Target, a PH domain-containing protein from Campylobacterota: MKSWIDAFTVAVVEANASAIGTLISTMPEFETKEERIHARALIEEALHLMENEKSKTWETMQKIKQTRTFLTGSLNQNNCEYRG

Starting design, a 94-residue minibinder: MKKIKKKELEELKKEIEDLKKEVKDVGDEELKEFVKDFSEFVEDAIKFFHEFEEDESFIEEIIKFIKKIIYYVRIYIKIKKKLEEIEKGLEKPD

The predicted pose of the binder on its target:
Amino acid sequence: MKSWIDAFTVAVVEANASAIGTLISTMPEFETKEERIHARALIEEALHLMENEKSKTWETMQKIKQTRTFLTGSLNQNNCEYRG
Amino acid sequence: MKKIKKKELEELKKEIEDLKKEVKDVGDEELKEFVKDFSEFVEDAIKFFHEFEEDESFIEEIIKFIKKIIYYVRIYIKIKKKLEEIEKGLEKPD
């Protein structure tokens, strides 16, 4: 459906995770292979955006853990930074 | 910690256990590890709030953050499943 593809394209271009989540749930059955190939490429781009959000979220969790440990007296930070 | 916030955190913990089950069906080892780390983060937060009387605004911000992560992980799972569906459709002569 061209209107779904247009809307999903806008969501991906704007990096709008909420719109992506709403639109992905309502993906229609496409009539042509060309439409399916186009949708796949857009869905792959959406996946990359969500991978970026996952990475940012992980970093935030590490920062919160460090702040919370600082408030409780000490963090055992003898390991590497990625562990927190 | 207020009993309402504590109950809300316990409900979120249960929702994360559901996410662990959902992510098992997805062939994405990095996502599985992320959900595991996230689960540990929530467990640690619950323990911390039980031991210390934190500011309600801080607890509220952590709850909002946890809800956001759950939301994003579910979107990620939906995307992975739809990608699998469309790739199967491209391989079938329909």

The site was almost entirely helical. The binder's third helix ran along a largely hydrophobic stretch of the target, including I20, I24, I43, L47 and M50, and reached target R36 and R40. Its second and third helices also met a face containing target K54, T57, W58, M61, I64 and R68. All structures and outcomes here were computed, and none was tested experimentally.

Replacements always refer to the binder. Each trial was built on and compared with the reference, the best design up to that point.

## Trial 1

With D44→E + K78→Q, predicted binding stayed about the same. Position 44 had no stable contact either way. Q78 still rested on target I24 but lost lysine's hydrogen bond to target S25, suggesting that bond was dispensable.

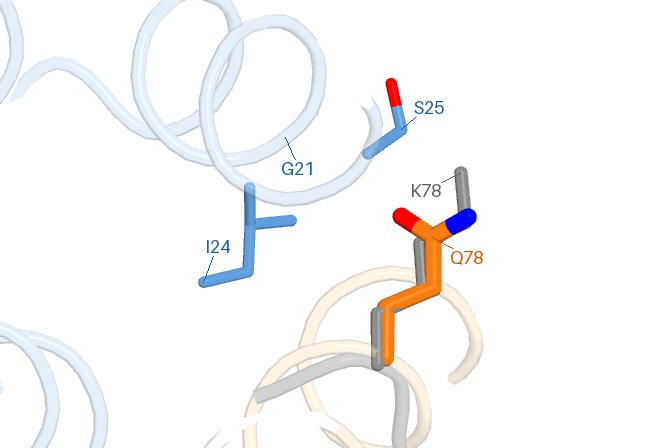
K78→Q near target G21, I24 and S25, with the old side chain gray, the new one orange and target residues blue. Here and below, any dashes link polar atoms that lie close in one sampled model; a bond that most other predictions lack is treated as absent in the text.

## Trial 2

E30→D + A45→N + I79→L gave a binder predicted to bind about as strongly as the reference. The shorter D30 lost the salt bridge to target K54, while N45 gained a hydrogen bond to target R68. L79 kept target I20, A46 and L47 and added I24 and I43. Gains and losses may have cancelled.

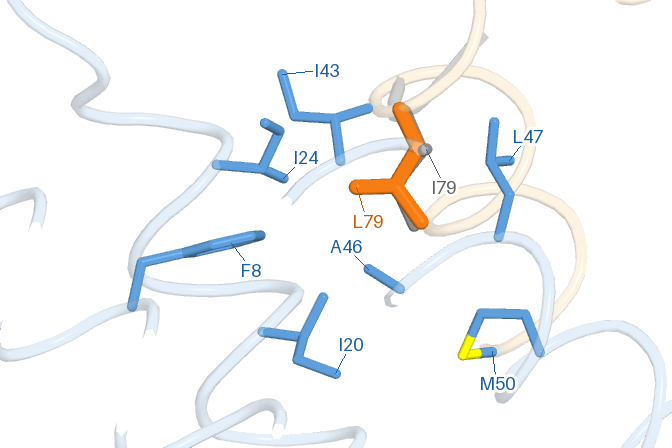
I79→L among target I20, I24, I43, A46 and L47.

## Trial 3

Under E30→D + F48→I, the target was expected to be held about equally tightly. The bridge to target K54 went again, and position 48 traded target R68 and T72 for F70. Neither original interaction appeared essential.

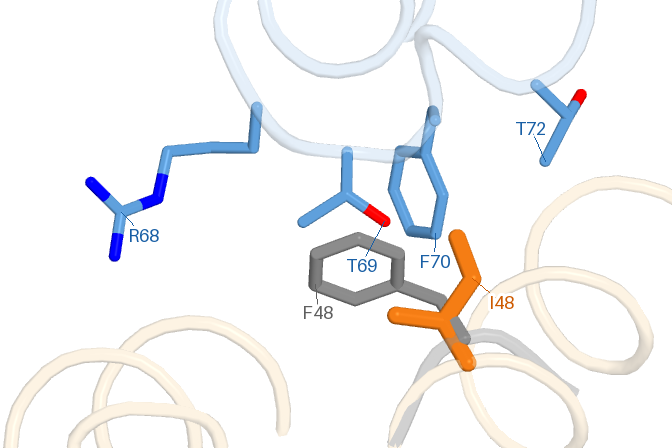
F48→I beside target R68, F70 and T72.

## Trial 4

F48→Y + I79→V + L90→K left predicted binding roughly unchanged. Y48 only grazed target R68, the smaller V79 lost target I20, and K90 gave up leucine's packing on target K33, R36, I37 and R40. The contacts did not explain why these losses were tolerated.

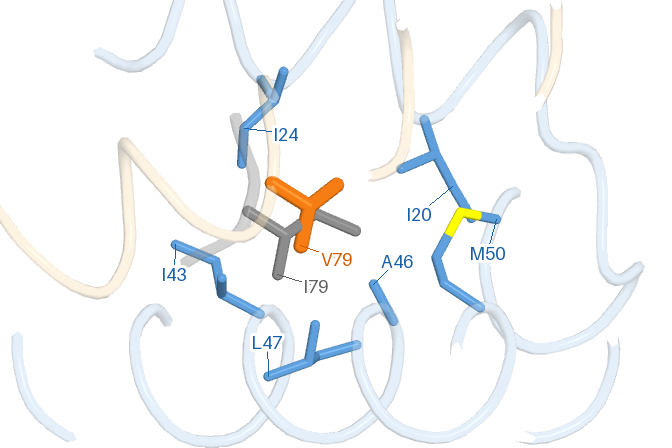
I79→V near target I20, A46 and L47.

## Trial 5

The F48→L + Y76→D + K82→Y variant was predicted to bind far more weakly. Y76 had covered target L47 and M50 and hydrogen-bonded to E51. D76 formed a salt bridge with target K54, but abandoned that packing and put a negative charge beside E51, a plausible cause of the drop. Meanwhile L48 lost target T72, and Y82 added target S25.

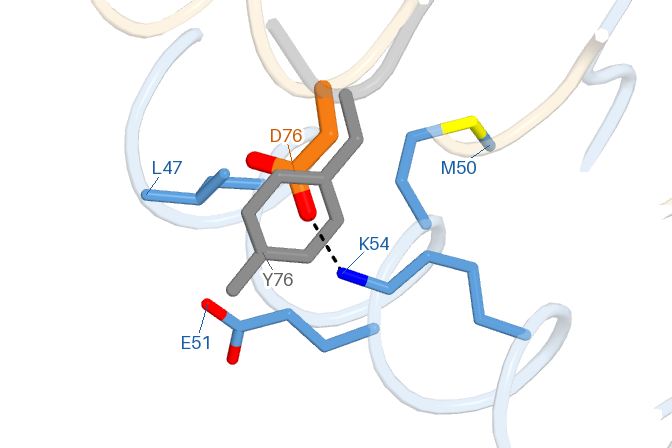
Y76→D facing target L47, M50, E51 and K54.

## Trial 6

With K78→W + L90→D, the modelled hold on the target was much weaker. W78 lay across target G21, I24 and S25 without the former hydrogen bond. D90 exchanged leucine's packing for salt bridges to target R36 and R40, and binder L83 and I86 each lost a contact. Exposed salt bridges often repay little of their desolvation cost, although the bulky tryptophan could also have been responsible.

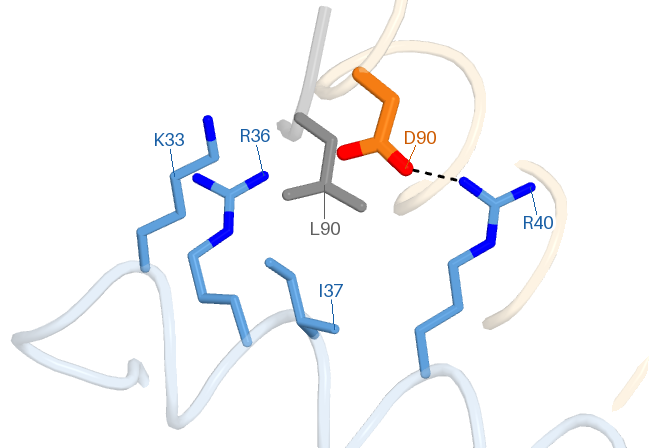
L90→D beside target K33, R36, I37 and R40.

## Trial 7

After F48→L + E54→R + I62→M, computed binding held about level. L48 kept target R68, loop position 54 still had no lasting contact, and M62 took over isoleucine's place on target I64. This made F48→L an unlikely explanation for trial 5.

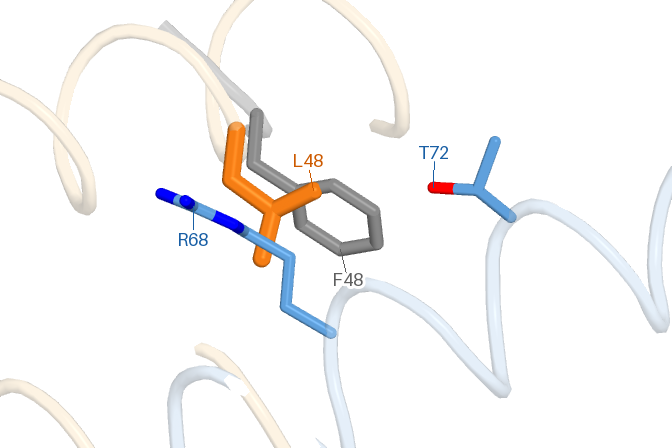
F48→L near target R68 and T72.

## Trial 8

I75→G + K82→R was predicted to bind more weakly than the reference. I75 had packed against target A17, G21 and M50, which glycine could scarcely reach. R82 retained its packing and added hydrogen bonds to the backbone of target I24 and S25. Glycine was the likelier culprit, since it both removes a hydrophobic side chain and destabilizes helices.

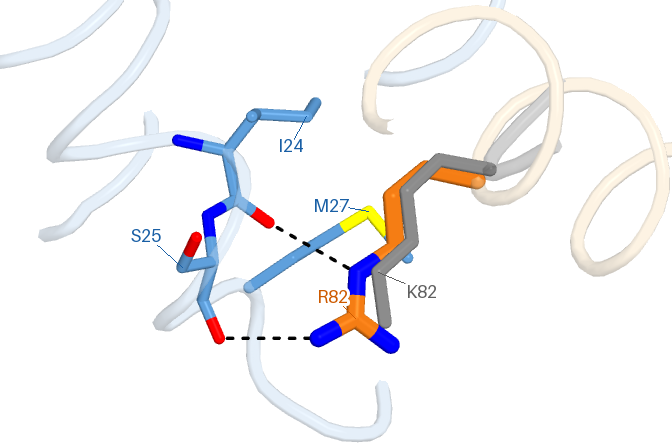
K82→R alongside target I24, S25 and M27.

## Trial 9

With F41→I + I62→V, the target was expected to be held far more loosely. Both original residues had packed on target I64. I41 kept only target M61 and K65, and V62 hardly reached I64. Uncovering that hydrophobic side chain from two directions may have been costly, but neither replacement was tested alone.

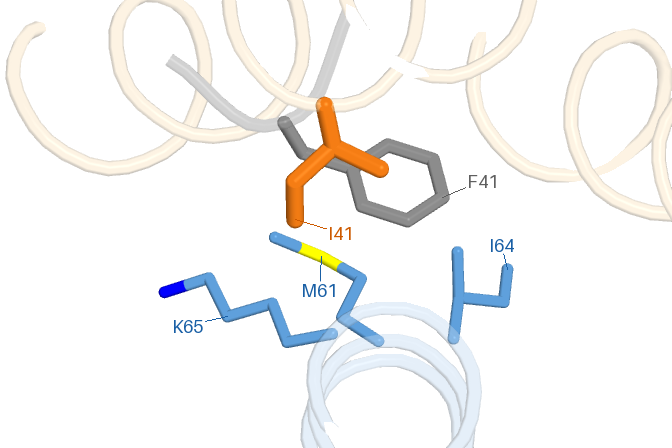
F41→I near target M61, I64 and K65.

## Trial 10

F65→K + I79→W lowered predicted binding. K65 lost target I64 and brought a charge to the patch around target T57, T60 and M61. W79 reached further, to target W4, F8 and L23, while binder F34 and F38 both left target M61. Either the charge or the extra bulk could have disturbed the fit.

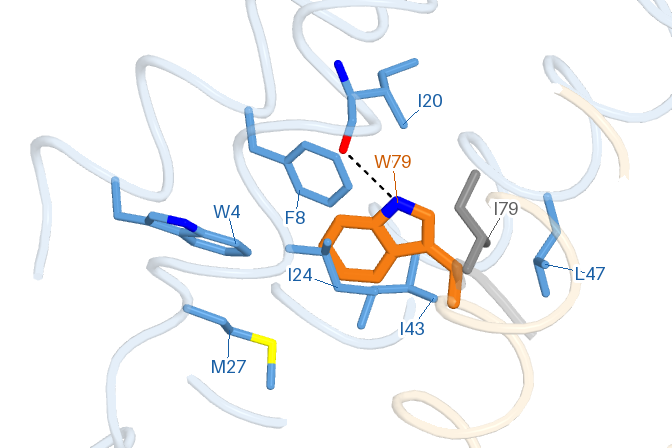
I79→W among target W4, F8, I20, I24, I43 and L47.

## Trial 11

The I75→N + L90→W binder came out weaker than the reference in the prediction. N75 replaced hydrophobic packing with a hydrogen bond to the backbone of target A17. W90 kept target R36 but shifted toward M27 and F30. Together with trial 8, this hinted that position 75 needed a nonpolar side chain.

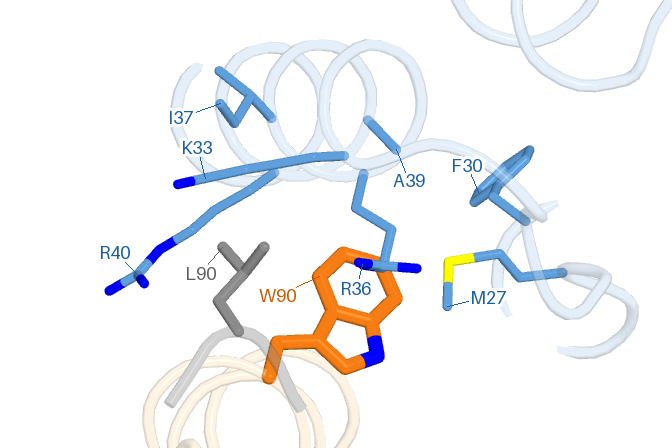
L90→W near target M27, F30, R36 and R40.

## Trial 12

With E53→P + I79→L + I86→L, the target was predicted to be held more tightly, and this design became the reference. L79 again added target I24 and I43. L86 kept target A39 and R40 and added M27, F30 and R36, while loop residue P53 made no stable contact. Elsewhere, binder F38 and F41 gained target W58, F41 left I64, and binder D55 paired with target R68.

Leucine branches further from the backbone than isoleucine and suits helices better, so it may have filled these surfaces more comfortably. However, I79→L had brought no net gain in trial 2, and no single replacement could be credited.

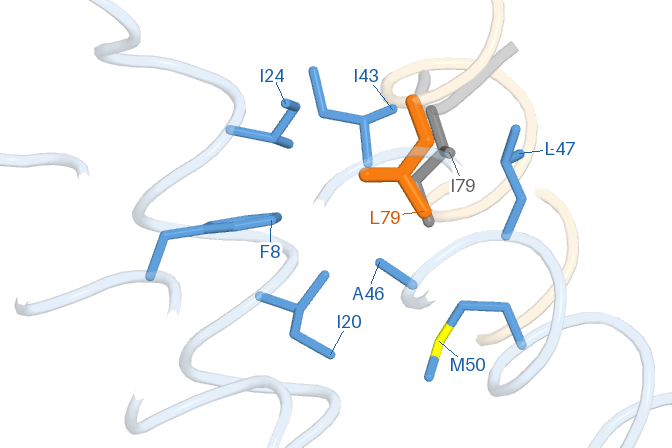
I79→L surrounded by target I20, I24, I43, A46 and L47.

## Trial 13

F52→T + F58→M + L79→Y sent predicted binding sharply down. Position 52 had no stable contact before or after, but M58 lost phenylalanine's packing on target I64 and R68. Y79 added target F8 and M50, bringing a large ring and a hydroxyl into a nonpolar pocket. As with tryptophan, more contacts did not appear to mean a better fit.

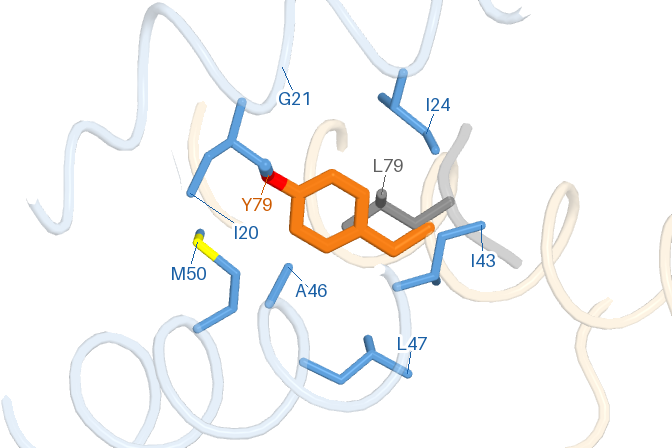
L79→Y among target I20, I24, I43, L47 and M50.

## Trial 14

F34→H + K80→H was predicted to bind much more weakly than the reference. H34 still met target K54 and W58, and H80 still met target L47, so the direct contacts explained little. The more polar ring at 34 may have suited W58 poorly, and binder F38 and F41 both lost that tryptophan.

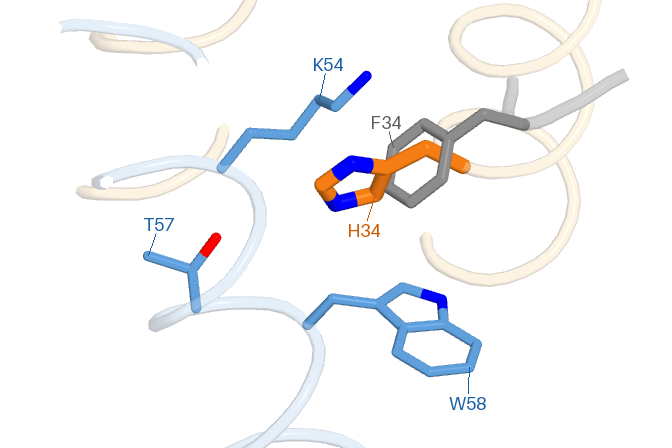
F34→H beside target K54, T57 and W58.

## Trial 15

Under D37→Y + F58→Y + K78→Q, the expected hold on the target was about the same. Y37 packed on target W58 and M61, where aspartate had only brushed W58, perhaps offsetting Y58's retreat from target I64 and R68. Q78 again lost the bond to target S25. Binder F38 and F41 left W58 here too, so that shift alone could not explain trial 14.

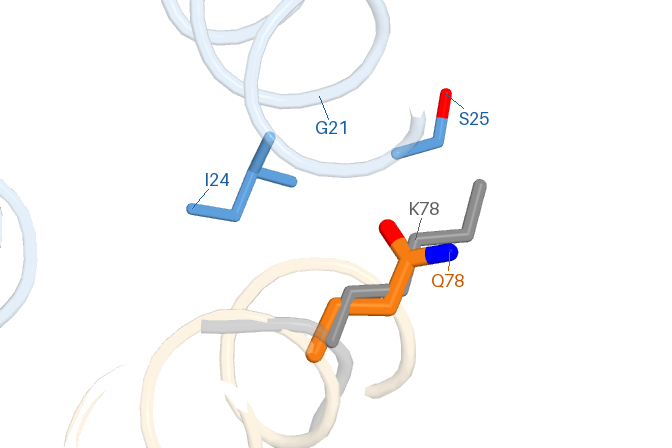
K78→Q next to target G21, I24 and S25.

## Trial 16

With I69→V + L90→I, predicted binding fell steeply. V69 kept target T57 but lost W58 and M61, and I90 lost only target K33. Since lysine had been tolerated at 90 in trial 4, the shorter side chain at 69 was the stronger suspect.

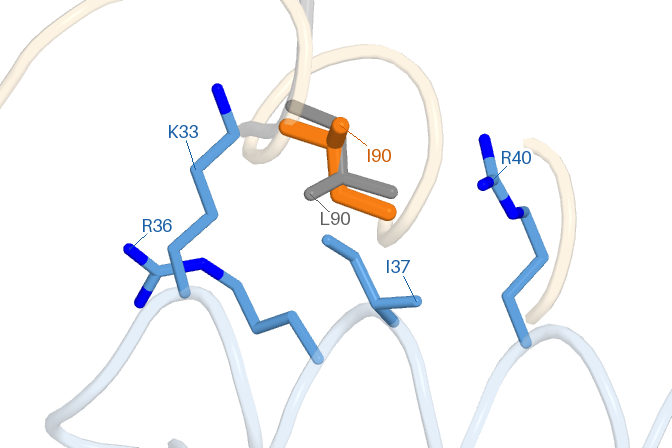
L90→I near target K33, R36, I37 and R40.

## Trial 17

The L79→V + K82→L binder was computed to bind far more weakly. V79 lost target I20 and I43, while L82 kept lysine's contacts with target I24 and M27. An underfilled pocket was one possibility, but valine had been tolerated in the earlier background of trial 4, so removing the lysine may also have mattered.

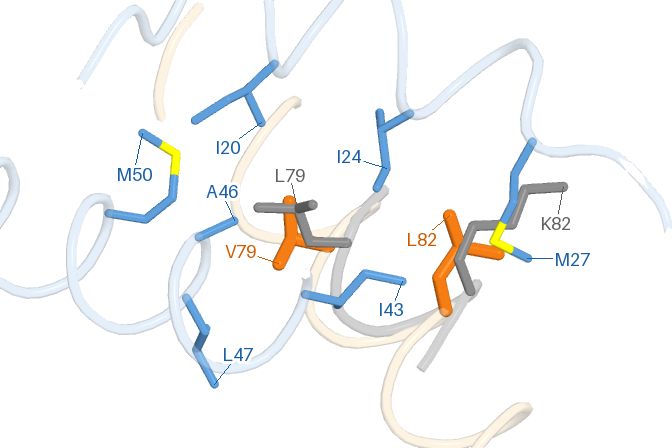
L79→V + K82→L near target I20, I24, M27, I43 and L47.

## Trial 18

With F41→N + K92→I, the modelled hold on the target tightened, and this design became the reference. F41 had packed on target W58, M61 and K65. N41 kept W58 and hydrogen-bonded to target Q62 and K65, and binder I62 gained a contact with K65. Position 92 had no stable contact either way. The amide probably suited this polar edge, unlike the isoleucine of trial 9, though it was never tested alone.

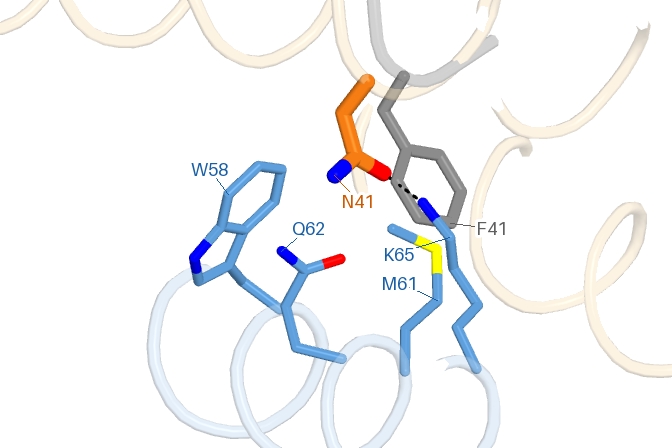
F41→N beside target W58, M61, Q62 and K65.

## Trial 19

F38→V + L83→R reduced predicted binding. V38 still touched target W58, with a smaller side chain. R83 gained a salt bridge to target E44 and packing on L47, but lost target R40. Binder I62 also left target I64. The new charge pair apparently did not compensate for the altered packing.

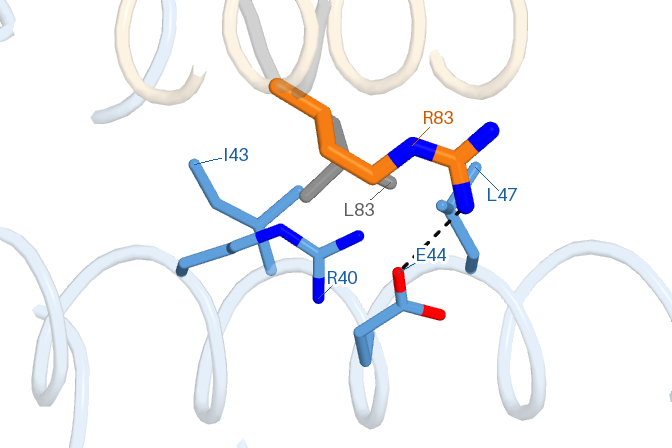
L83→R near target R40, I43, E44 and L47.

## The resulting design

The best design came from trial 18 and carried F41→N + E53→P + I79→L + I86→L + K92→I. It was predicted to bind far better than the starting design, with a confidently modelled interface.

Final sequence: MKKIKKKELEELKKEIEDLKKEVKDVGDEELKEFVKDFSENVEDAIKFFHEFPEDESFIEEIIKFIKKIIYYVRIYIKLKKKLEELEKGLEIPD

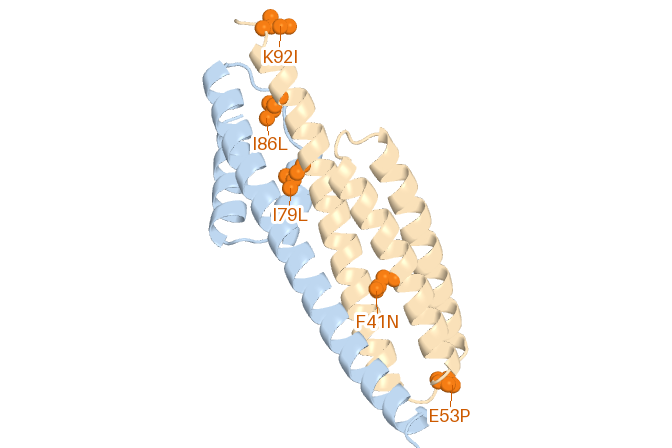
The final complex, with the target pale blue, the binder pale orange and side chains that differ from the start as orange spheres.

## What this target wants

The predictions favored medium-sized aliphatic side chains along the binder's third helix: I75 against target A17, G21 and M50, L79 between I20, I24, I43 and L47, L83 on I43, and L86 by M27 and F30. Binder Y76 covered target L47 and M50. On the other face, they favored keeping binder F34, I62, F65 and I69 around target T57, W58, M61 and I64, with a hydrogen-bonding asparagine at 41 beside target Q62 and K65. Binder positions 30, 48 and 78 tolerated some change, while 90 gave mixed results.

Because replacements always came in groups, these preferences remain inferences. The predictions argued against large aromatics at 79, glycine or asparagine at 75, valine at 62 or 69, and trading hydrophobic packing for charge at 65, 76 or 83, even when a new salt bridge formed.